The starting design is an antibody Fv modelled against a regulator of ribonuclease activity B domain-containing protein from Gammaproteobacteria. Its CDR-L1 loop lies along a target strand and reaches a nearby helix, while the heavy chain sits mainly against a target loop.

Target sequence: MTFPNDETGQILAEMQDAGIDLSIIHPVVFFQLFEKKEQAQAMADYLAEHAPEMELVIHPDETPNVWDLDCTVKMLPCYDAIVAQEAQLEQLAAKYNGYNDGWGMEA

Starting design: VH: QVQLVQSGAEVKKPGASVKVSCKGSGYTFTADAIHWVRQAPGQRLEWIGEIFPGDGDTKYNQKFKGRVTLTVDISASTAYMELSSLRSEDTAVYYCARTTAPYGLDIWGQGTLVTVSS VL: DVVMTQSPLSLPVTPGEPASISCRSSQSHGYVQRLHLFNWYLQKPGQSPQLLIYGASKRFSGVPDRFSGSGSGTDFTLKISRVEAEDVGVYYCMQILEGIVTFGQGTKVEIK

Predicted structure:
Amino acid sequence: MTFPNDETGQILAEMQDAGIDLSIIHPVVFFQLFEKKEQAQAMADYLAEHAPEMELVIHPDETPNVWDLDCTVKMLPCYDAIVAQEAQLEQLAAKYNGYNDGWGMEA
Amino acid sequence: QVQLVQSGAEVKKPGASVKVSCKGSGYTFTADAIHWVRQAPGQRLEWIGEIFPGDGDTKYNQKFKGRVTLTVDISASTAYMELSSLRSEDTAVYYCARTTAPYGLDIWGQGTLVTVSS
Amino acid sequence: DVVMTQSPLSLPVTPGEPASISCRSSQSHGYVQRLHLFNWYLQKPGQSPQLLIYGASKRFSGVPDRFSGSGSGTDFTLKISRVEAEDVGVYYCMQILEGIVTFGQGTKVEIK
């Protein structure tokens, strides 16, 4: 497969070159940052109700006084699906004063 | 407006200590960590360490272990960096900078020149 | 220890022409894109560093759209589409990995 020449496309190309099978479902993690734990919890509560398939973990970030919300989605890790999911979560995070912080996959 | 204002230039002899101050204003001082970064003449930026004013927790670059101490005075909204056993290679501009999500080191102080000479 | 390597270290440019600076980290975050972990800074002559690009690709408030960032993993690029006289200075990449802050050597951009 060929991928767009951006950060998302480059990570997918690296996975493919490493022999990871991108044609099957993987747990894909999407990251959000919050300045307060209760903001992260509020977004997590919304997602637990409206997207119960997501696995949600709140934990402190390496940056002091910053909180992470990790949203794990089992999905086909194609470029368009990752970009769309990240954009949806970014829009939602903004409503809770949070910030998009990217995505990742375990090898 | 968010500002970090540092103390003035210092001239020190080898073996002495220096304490540089960094006063924050325009934001909640206890909410954001303060980093210290130095730059010797013609050299790259070099990270010294980090202090979180909310609990006083510190992280140090191992290069400076045993010679640097980071502290805060919350009532004065001021962070301090003390460097001991000064050497001529410690001659540099010392910066403080705050960390915020999602920007990282977004606001920097004006810098404090520390000159170490005999 | 993480090592950040910039190229070139000196970049003389003609005003109005493009400029490109690369930064390579000796370590990556794996198959993970975390935006707050990689930034670009400009230090103009006689000034403190100022944030230009955060999260590898996002412009900080007030940064002109002629600046753009890209890259992931270990390889990152800063581009200036048309260099202006006010863009002179030293450009630094920065990475935070496992709580350790590391800067590149700097790239001095100057008008030739």
């Amino acid at each position: 497969m060929t991928f767009p020449n951006d950060e998302t496309g480059q990570i997918l190309a690296e996975m493919q070159d490493a022999g990871i099978d991108l044609s099957i479902i993987h747990p894909v993690v999407f990251f959000q940052l919050f300045e307060k734990k209760e903001q992260a919890q509020a977004m997590a509560d919304y997602l637990a109700e409206h997207a119960p398939e997501m696995e949600l973990v709140i934990h402190p970030d390496e940056t002091p006084n910053v909180w992470d919300l990790d949203c794990t989605v089992k999905m086909l890790p194609c470029y368009d699906a990752i970009v769309a999911q990240e954009a949806q979560l970014e829009q939602l995070a903004a409503k809770y004063n949070g910030y998009n912080d990217g995505w990742g996959m375990e090898a | 407006q968010v500002q970090l204002v540092q103390s003035g230039a210092e001239v020190k002899k080898p073996g002495a200590s220096v304490k540089v101050s960094c006063k924050g204003s325009g934001y909640t001082f206890t909410a954001d960590a303060i980093h210290w970064v130095r730059q010797a003449p013609g050299q790259r930026l070099e990270w010294i360490g980090e202090i979180f004013p909310g609990d006083g927790d510190t992280k140090y670059n191992q290069k400076f272990k045993g010679r640097v101490t980071l502290t805060v005075d919350i009532s004065a909204s001021t962070a301090y960096m003390e460097l001991s056993s000064l050497r001529s290679e410690d001659t540099a501009v010392y910066y403080c900078a705050r960390t915020t999500a999602p920007y990282g080191l977004d606001i920097w102080g004006q810098g404090t020149l520390v000159t170490v000479s005999s | 220890d993480v090592v950040m390597t910039q190229s070139p270290l000196s970049l003389p440019v003609t005003p109005g022409e493009p400029a490109s600076i690369s930064c390579r980290s000796s370590q990556s975050h794996g198959y993970v894109q975390r935006l707050h972990l990689f930034n670009w800074y400009l230090q103009k002559p006689g000034q403190s560093p100022q944030l230009l690009i955060y999260g590898a690709s996002k412009r900080f408030s007030g940064v002109p759209d002629r600046f753009s960032g890209s890259g992931s993993g270990t390889d990152f690029t800063l581009k200036i589409s048309r260099v202006e006289a006010e863009d002179v200075g030293v450009y630094y990449c920065m990475q935070i990995l496992e709580g350790i802050v590391t800067f590149g050597q700097g790239t001095k951009v100057e008008i030739k």

Residues are numbered sequentially along each chain. All structures and binding effects here come from computational prediction, not from experiment.

## Light-chain position 32

Light-chain Val32 rests against target Phe31 and Gly104. What does Val32Lys do?

Predicted affinity increases, and this variant becomes the parent, the design on which further swaps are made. Lysine keeps both contacts and adds a salt bridge to target Glu106, which probably outweighs a hydrogen bond lost between light-chain Gln33 and target Trp103.

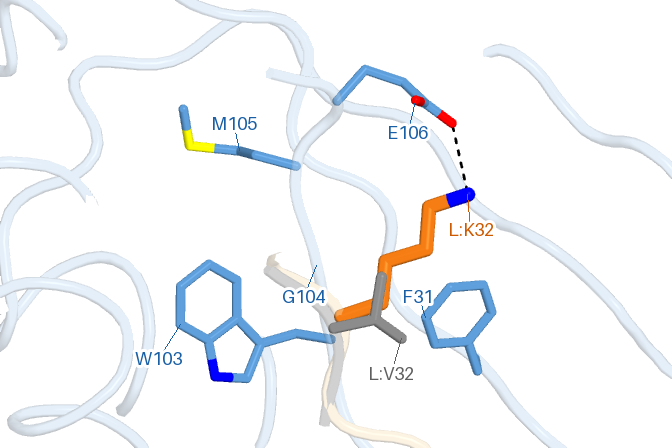
Light-chain Val32Lys, with the old side chain gray, the new one orange, and target residues including Phe31 and Glu106 blue. The close-ups each come from a single predicted structure, whose polar contacts are dashed; a bond that most other predictions lack is treated as absent in the text.

## Arginines in CDR-L1

Light-chain Tyr31 touches target Glu14, Met15, Ile20 and Ala107, and its neighbour Lys32 pairs with target Glu106. How do light-chain Tyr31Arg and Lys32Arg fare?

The variant scores far below the parent. It cannot be placed reliably on the target, so contacts offer no explanation, though arginine may suit the tyrosine's largely nonpolar patch poorly.

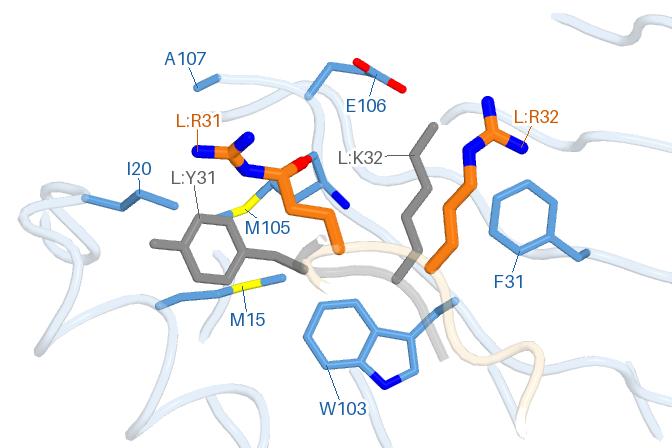
Light-chain Tyr31Arg and Lys32Arg, with target Met15, Ile20 and Glu106.

## Two basic residues

Heavy-chain Lys59 hydrogen-bonds to the backbone of target Glu62, and light-chain Arg34 forms salt bridges with target Asp61, Asp68 and Asp101. What follows from heavy-chain Lys59Gly with light-chain Arg34Asn?

Predicted binding is much weaker, and no dependable arrangement emerges. Removing positive charge from an acidic interface is a plausible cause, but the swaps cannot be judged separately.

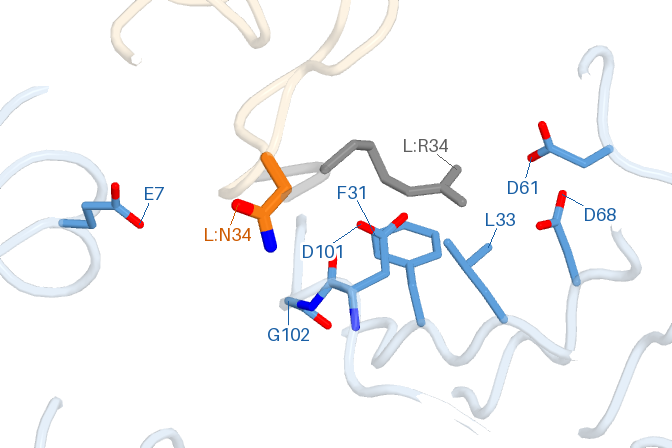
Light-chain Arg34Asn, with target Asp61, Asp68 and Asp101.

## Tyrosines in CDR-L1

Light-chain Arg34 also leans on target Phe31, while light-chain Leu35 lies against target Asn100, Asp101 and Gly102. What if the light chain takes Arg34Tyr and Leu35Tyr?

The pair is predicted to be harmless but no help, so the parent stays. Tyr34 loses the salt bridges yet still touches target Phe31. Tyr35 keeps the backbone bonds to target Asp101 and adds a hydrogen bond to Glu86, while light-chain Ser72 loses one to target Gln10. Gains and losses may cancel.

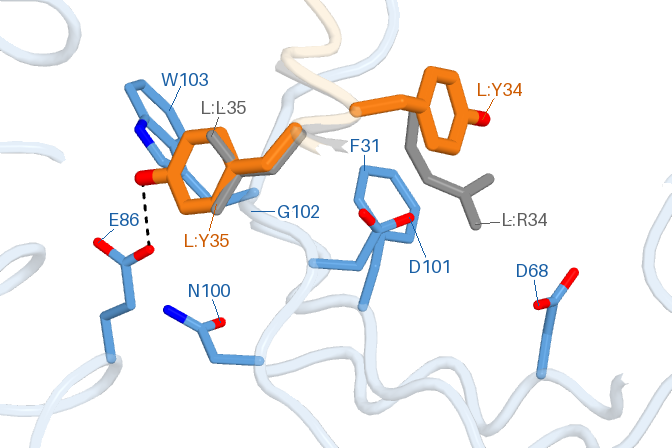
Light-chain Arg34Tyr and Leu35Tyr, with target Phe31, Glu86 and Asp101.

## Around target Pro64

Heavy-chain Ala33 and Glu50 both touch target Pro64. How does the design respond to Ala33Met with Glu50Ile?

These swaps are expected to reduce affinity sharply. The modelled complex is too uncertain to read, but a longer side chain and a branched one could crowd the proline.

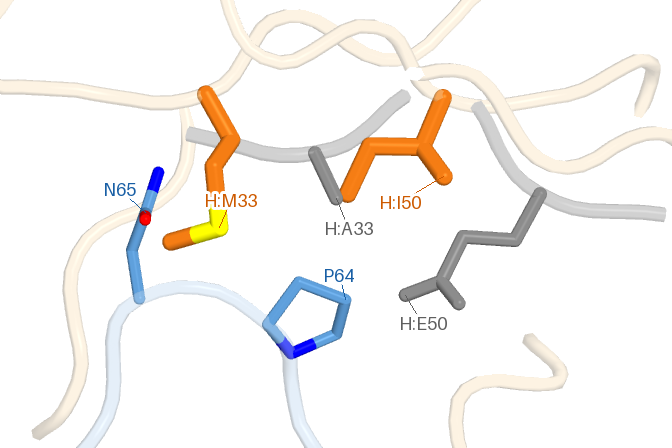
Heavy-chain Ala33Met and Glu50Ile, with target Pro64 and Asn65.

## Position 31 in each chain

Heavy-chain Ala31 bonds through its backbone to target Asn65, and light-chain Tyr31 covers the patch around target Met15. What comes of heavy-chain Ala31Asp plus light-chain Tyr31Phe?

Predicted binding is stronger, and both swaps carry forward. Their contacts are unchanged and do not explain the gain. Phenylalanine may suit the nonpolar patch better, but neither swap is tested alone.

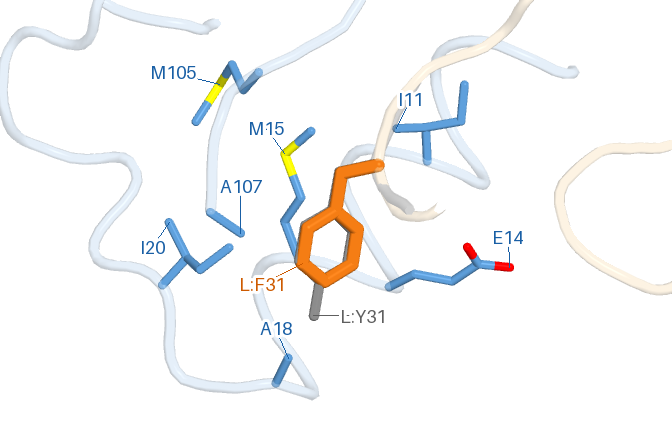
Light-chain Tyr31Phe, with target Glu14, Met15, Ile20 and Ala107.

## Heavy-chain positions 32 and 99

Heavy-chain Asp32 has no consistent target partner, and heavy-chain Thr99 only grazes target Thr63. Where do Asp32Tyr and Thr99Ile leave the design?

It scores above the parent and replaces it. Tyr32 hydrogen-bonds to target Glu35, and Ile99 settles against Thr63, so either could contribute. Elsewhere, light-chain Lys32 gains packing with target Glu106, and heavy-chain Ala101 leaves target Leu33.

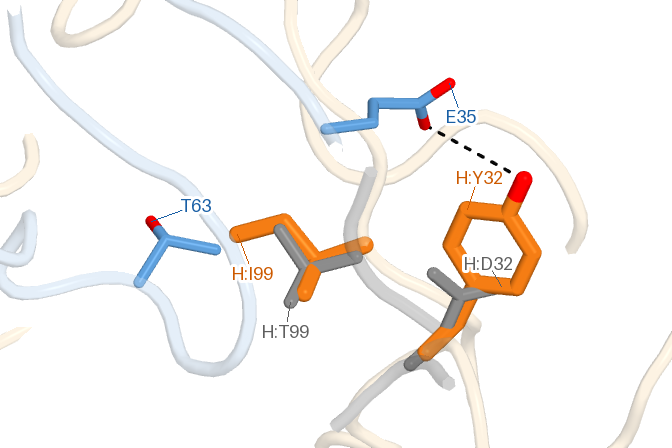
Heavy-chain Asp32Tyr and Thr99Ile, with target Glu35 and Thr63.

## CDR-H3 and CDR-L2

Heavy-chain Pro102 sits against target Tyr99, whereas light-chain Ala56 makes no lasting contact. What is the effect of heavy-chain Pro102Gln with light-chain Ala56Ile?

The combination is predicted to be helpful and becomes the parent. Gln102 still meets target Tyr99, and Ile56 reaches target Glu7. The extra contact may help, as may a loop freed from proline's constraint.

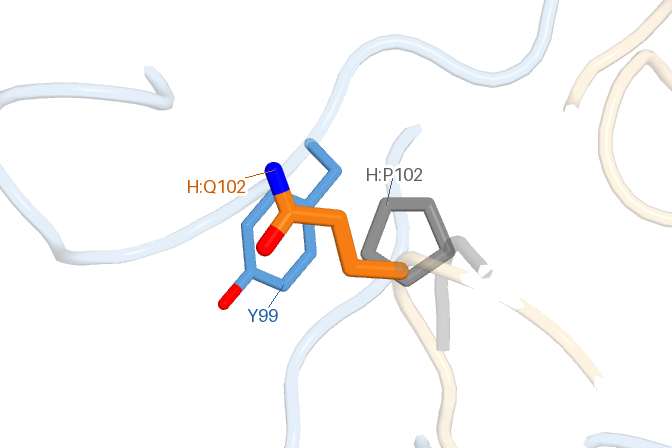
Heavy-chain Pro102Gln, with target Tyr99.

## Histidine in CDR-H1

Heavy-chain Tyr32 hydrogen-bonds to target Glu35. How does Tyr32His compare?

Predicted affinity hardly moves, and the parent is kept. Histidine finds no stable partner, and light-chain Ile56 slips off target Glu7, suggesting that neither contact is essential.

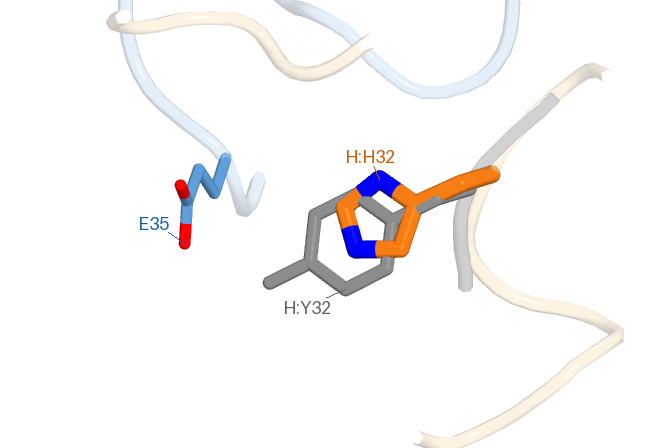
Heavy-chain Tyr32His, with target Glu35.

## Leucine in CDR-H1

The backbone of heavy-chain Asp31 bonds to target Asn65. What happens with Asp31Leu?

The variant scores level with the parent and is set aside. The bond survives, probably because it needs no particular side chain. Light-chain Phe31 gains contact with target Ala18, while light-chain Ile56 loses target Glu7.

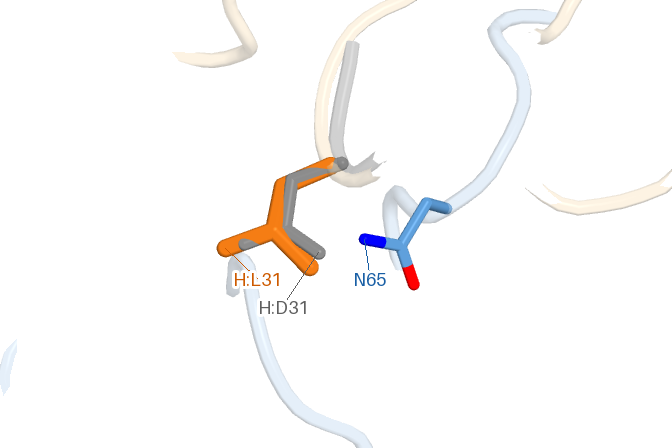
Heavy-chain Asp31Leu, with target Asn65.

## CDR-H3 and CDR-L1

Heavy-chain Ala101 touches target Val66 and Tyr99, and light-chain Leu35 touches target Asp101 and Gly102. What do heavy-chain Ala101Asn and light-chain Leu35His bring?

Predicted affinity decreases greatly. His35 keeps the leucine's contacts and hydrogen-bonds to target Glu7, but Asn101 loses target Tyr99, and light-chain Ile56 and Ser72 lose target Glu7 and Gln10, respectively. Polar groups may be costly to bury here, although the tyrosine variant shows that light-chain position 35 can accept some change.

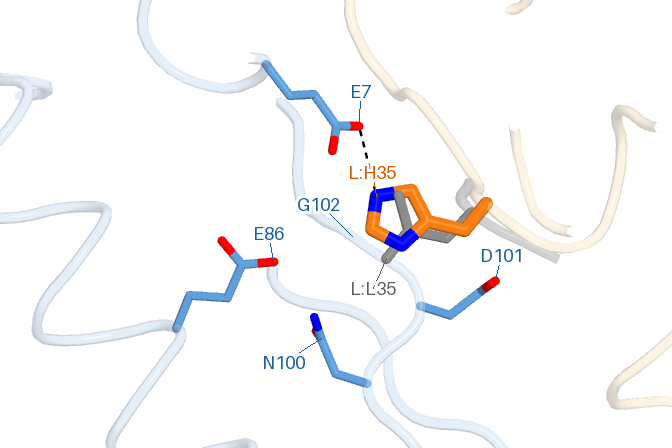
Light-chain Leu35His, with target Glu7, Asp101 and Gly102.

## CDR-H1 and CDR-L2

Heavy-chain Asp31 has its backbone bond to target Asn65, and light-chain Ser57 hydrogen-bonds to target Glu7. How do heavy-chain Asp31Tyr and light-chain Ser57Arg perform?

Predicted binding is about the same, so the parent stands. The backbone bond persists, Arg57 forms a salt bridge with target Glu7, and light-chain Arg34 adds one with target Asp70. Losses may offset these gains: light-chain Gln33 parts from target Ile11 and Trp103, and light-chain Ile56 from Glu7.

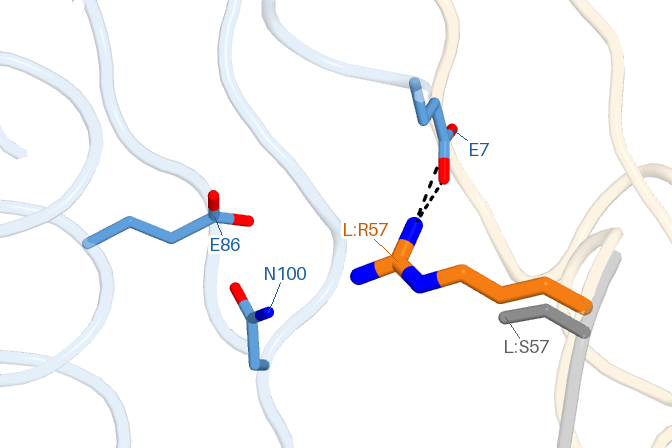
Light-chain Ser57Arg, with target Glu7, Glu86 and Asn100.

## Alanine and serine

Heavy-chain Glu50 meets target Pro64, and light-chain Arg34 spans target Phe31 and the aspartate cluster. What results from heavy-chain Glu50Ala with light-chain Arg34Ser?

Together they are predicted to be very harmful. Ala50 makes no regular contact and Ser34 only brushes target Asp101. New backbone hydrogen bonds elsewhere, to target Glu35 and Glu62, apparently cannot replace the lost packing and charge pairing.

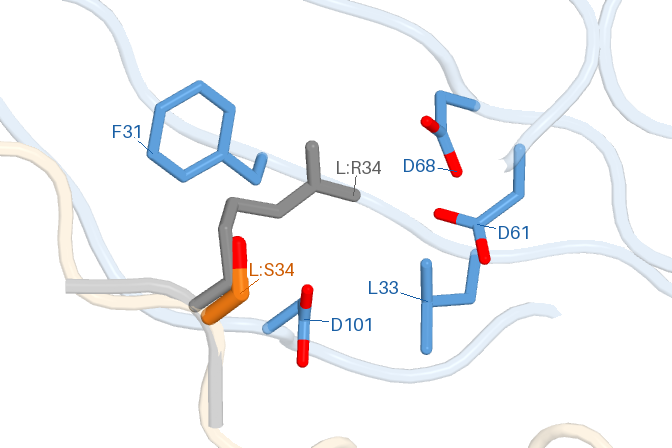
Light-chain Arg34Ser, with target Phe31, Asp61, Asp68 and Asp101.

## Valine and aspartate

Heavy-chain Ile99 contacts target Thr63, while light-chain His36 rests on target Leu33 and hydrogen-bonds to Asp61 and Asp101. What about heavy-chain Ile99Val with light-chain His36Asp?

This variant scores below the parent. Val99 still reaches target Thr63, but Asp36 replaces the histidine's side-chain hydrogen bonds with a negative charge beside target Asp61 and Asp101. Repulsion is the likely cause, though the valine may contribute.

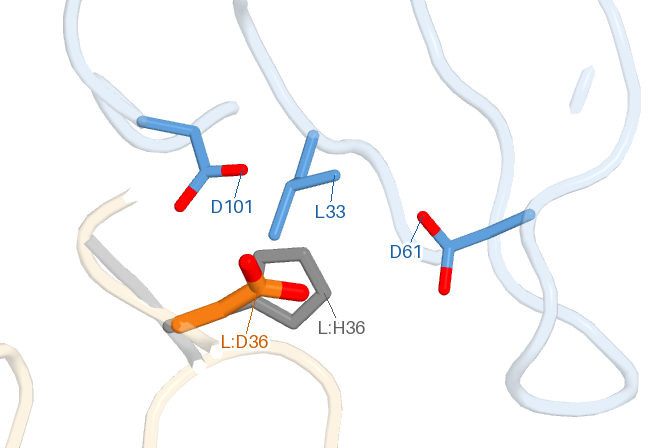
Light-chain His36Asp, with target Leu33, Asp61 and Asp101.

## Light-chain positions 31 and 98

Light-chain Phe31 covers target Glu14, Met15, Ile20 and Ala107, and light-chain Glu98 just reaches target Glu62. How do Phe31Val and Glu98Asp turn out?

They are expected to reduce affinity and are not kept. Val31 touches only target Met15 and Met105, Asp98 falls out of contact, and light-chain Ser72 loses its bond to target Gln10. Reduced coverage of the nonpolar patch is a plausible reason.

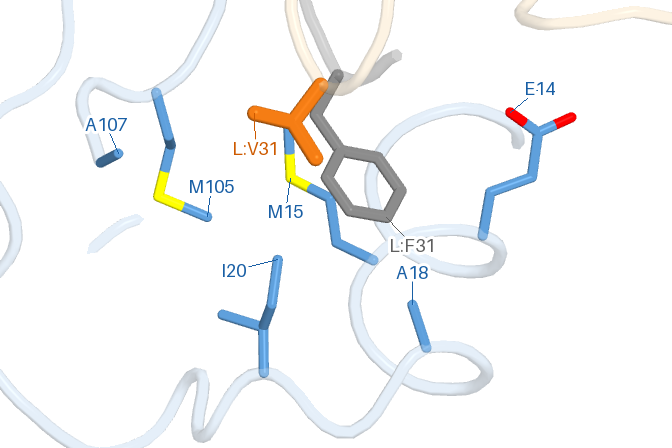
Light-chain Phe31Val, with target Glu14, Met15, Ile20 and Met105.

## What this target wants

The best design combines heavy-chain Ala31Asp, Asp32Tyr, Thr99Ile and Pro102Gln with light-chain Tyr31Phe, Val32Lys and Ala56Ile. Its predicted binding is far stronger than the starting design's, and its interface is modelled with confidence.

Final design: VH: QVQLVQSGAEVKKPGASVKVSCKGSGYTFTDYAIHWVRQAPGQRLEWIGEIFPGDGDTKYNQKFKGRVTLTVDISASTAYMELSSLRSEDTAVYYCARITAQYGLDIWGQGTLVTVSS VL: DVVMTQSPLSLPVTPGEPASISCRSSQSHGFKQRLHLFNWYLQKPGQSPQLLIYGISKRFSGVPDRFSGSGSGTDFTLKISRVEAEDVGVYYCMQILEGIVTFGQGTKVEIK

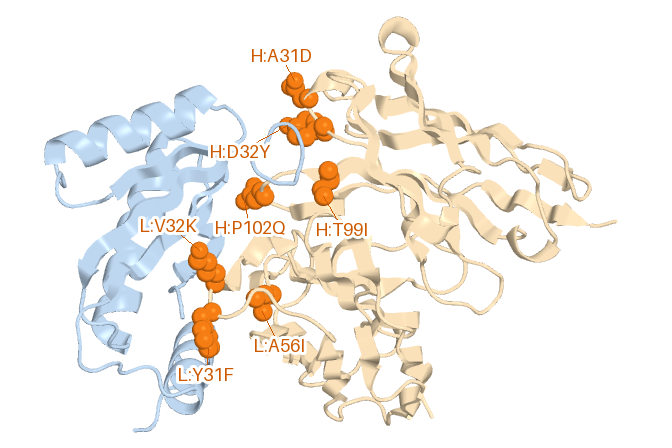
The final complex, with the target pale blue, the binder pale orange, and side chains that differ from the start as orange spheres.

The predictions favor an interface built on CDR-L1, with its backbone bonded to target Asp101, Trp103 and Met105. In the light chain, they prefer an aromatic ring at 31 for the nonpolar patch, lysine at 32 for target Glu106, and a hydrogen-bond donor such as histidine at 36. Light-chain position 34 seems to need enough bulk to reach target Phe31: arginine also pairs with the aspartates, but tyrosine is tolerated alongside Tyr35.

In the heavy chain, they favor keeping Ala33 and Glu50 against target Pro64 and the small Ala101 against target Val66 and Tyr99, with Tyr32 and Ile99 together reaching target Glu35 and Thr63. Heavy-chain position 31 binds through its backbone and accepts varied side chains.

Judging from paired swaps, the changes to avoid are negative charge beside the target's aspartates, a charged or small residue at light-chain 31, a short one at light-chain 34, and added bulk around target Pro64.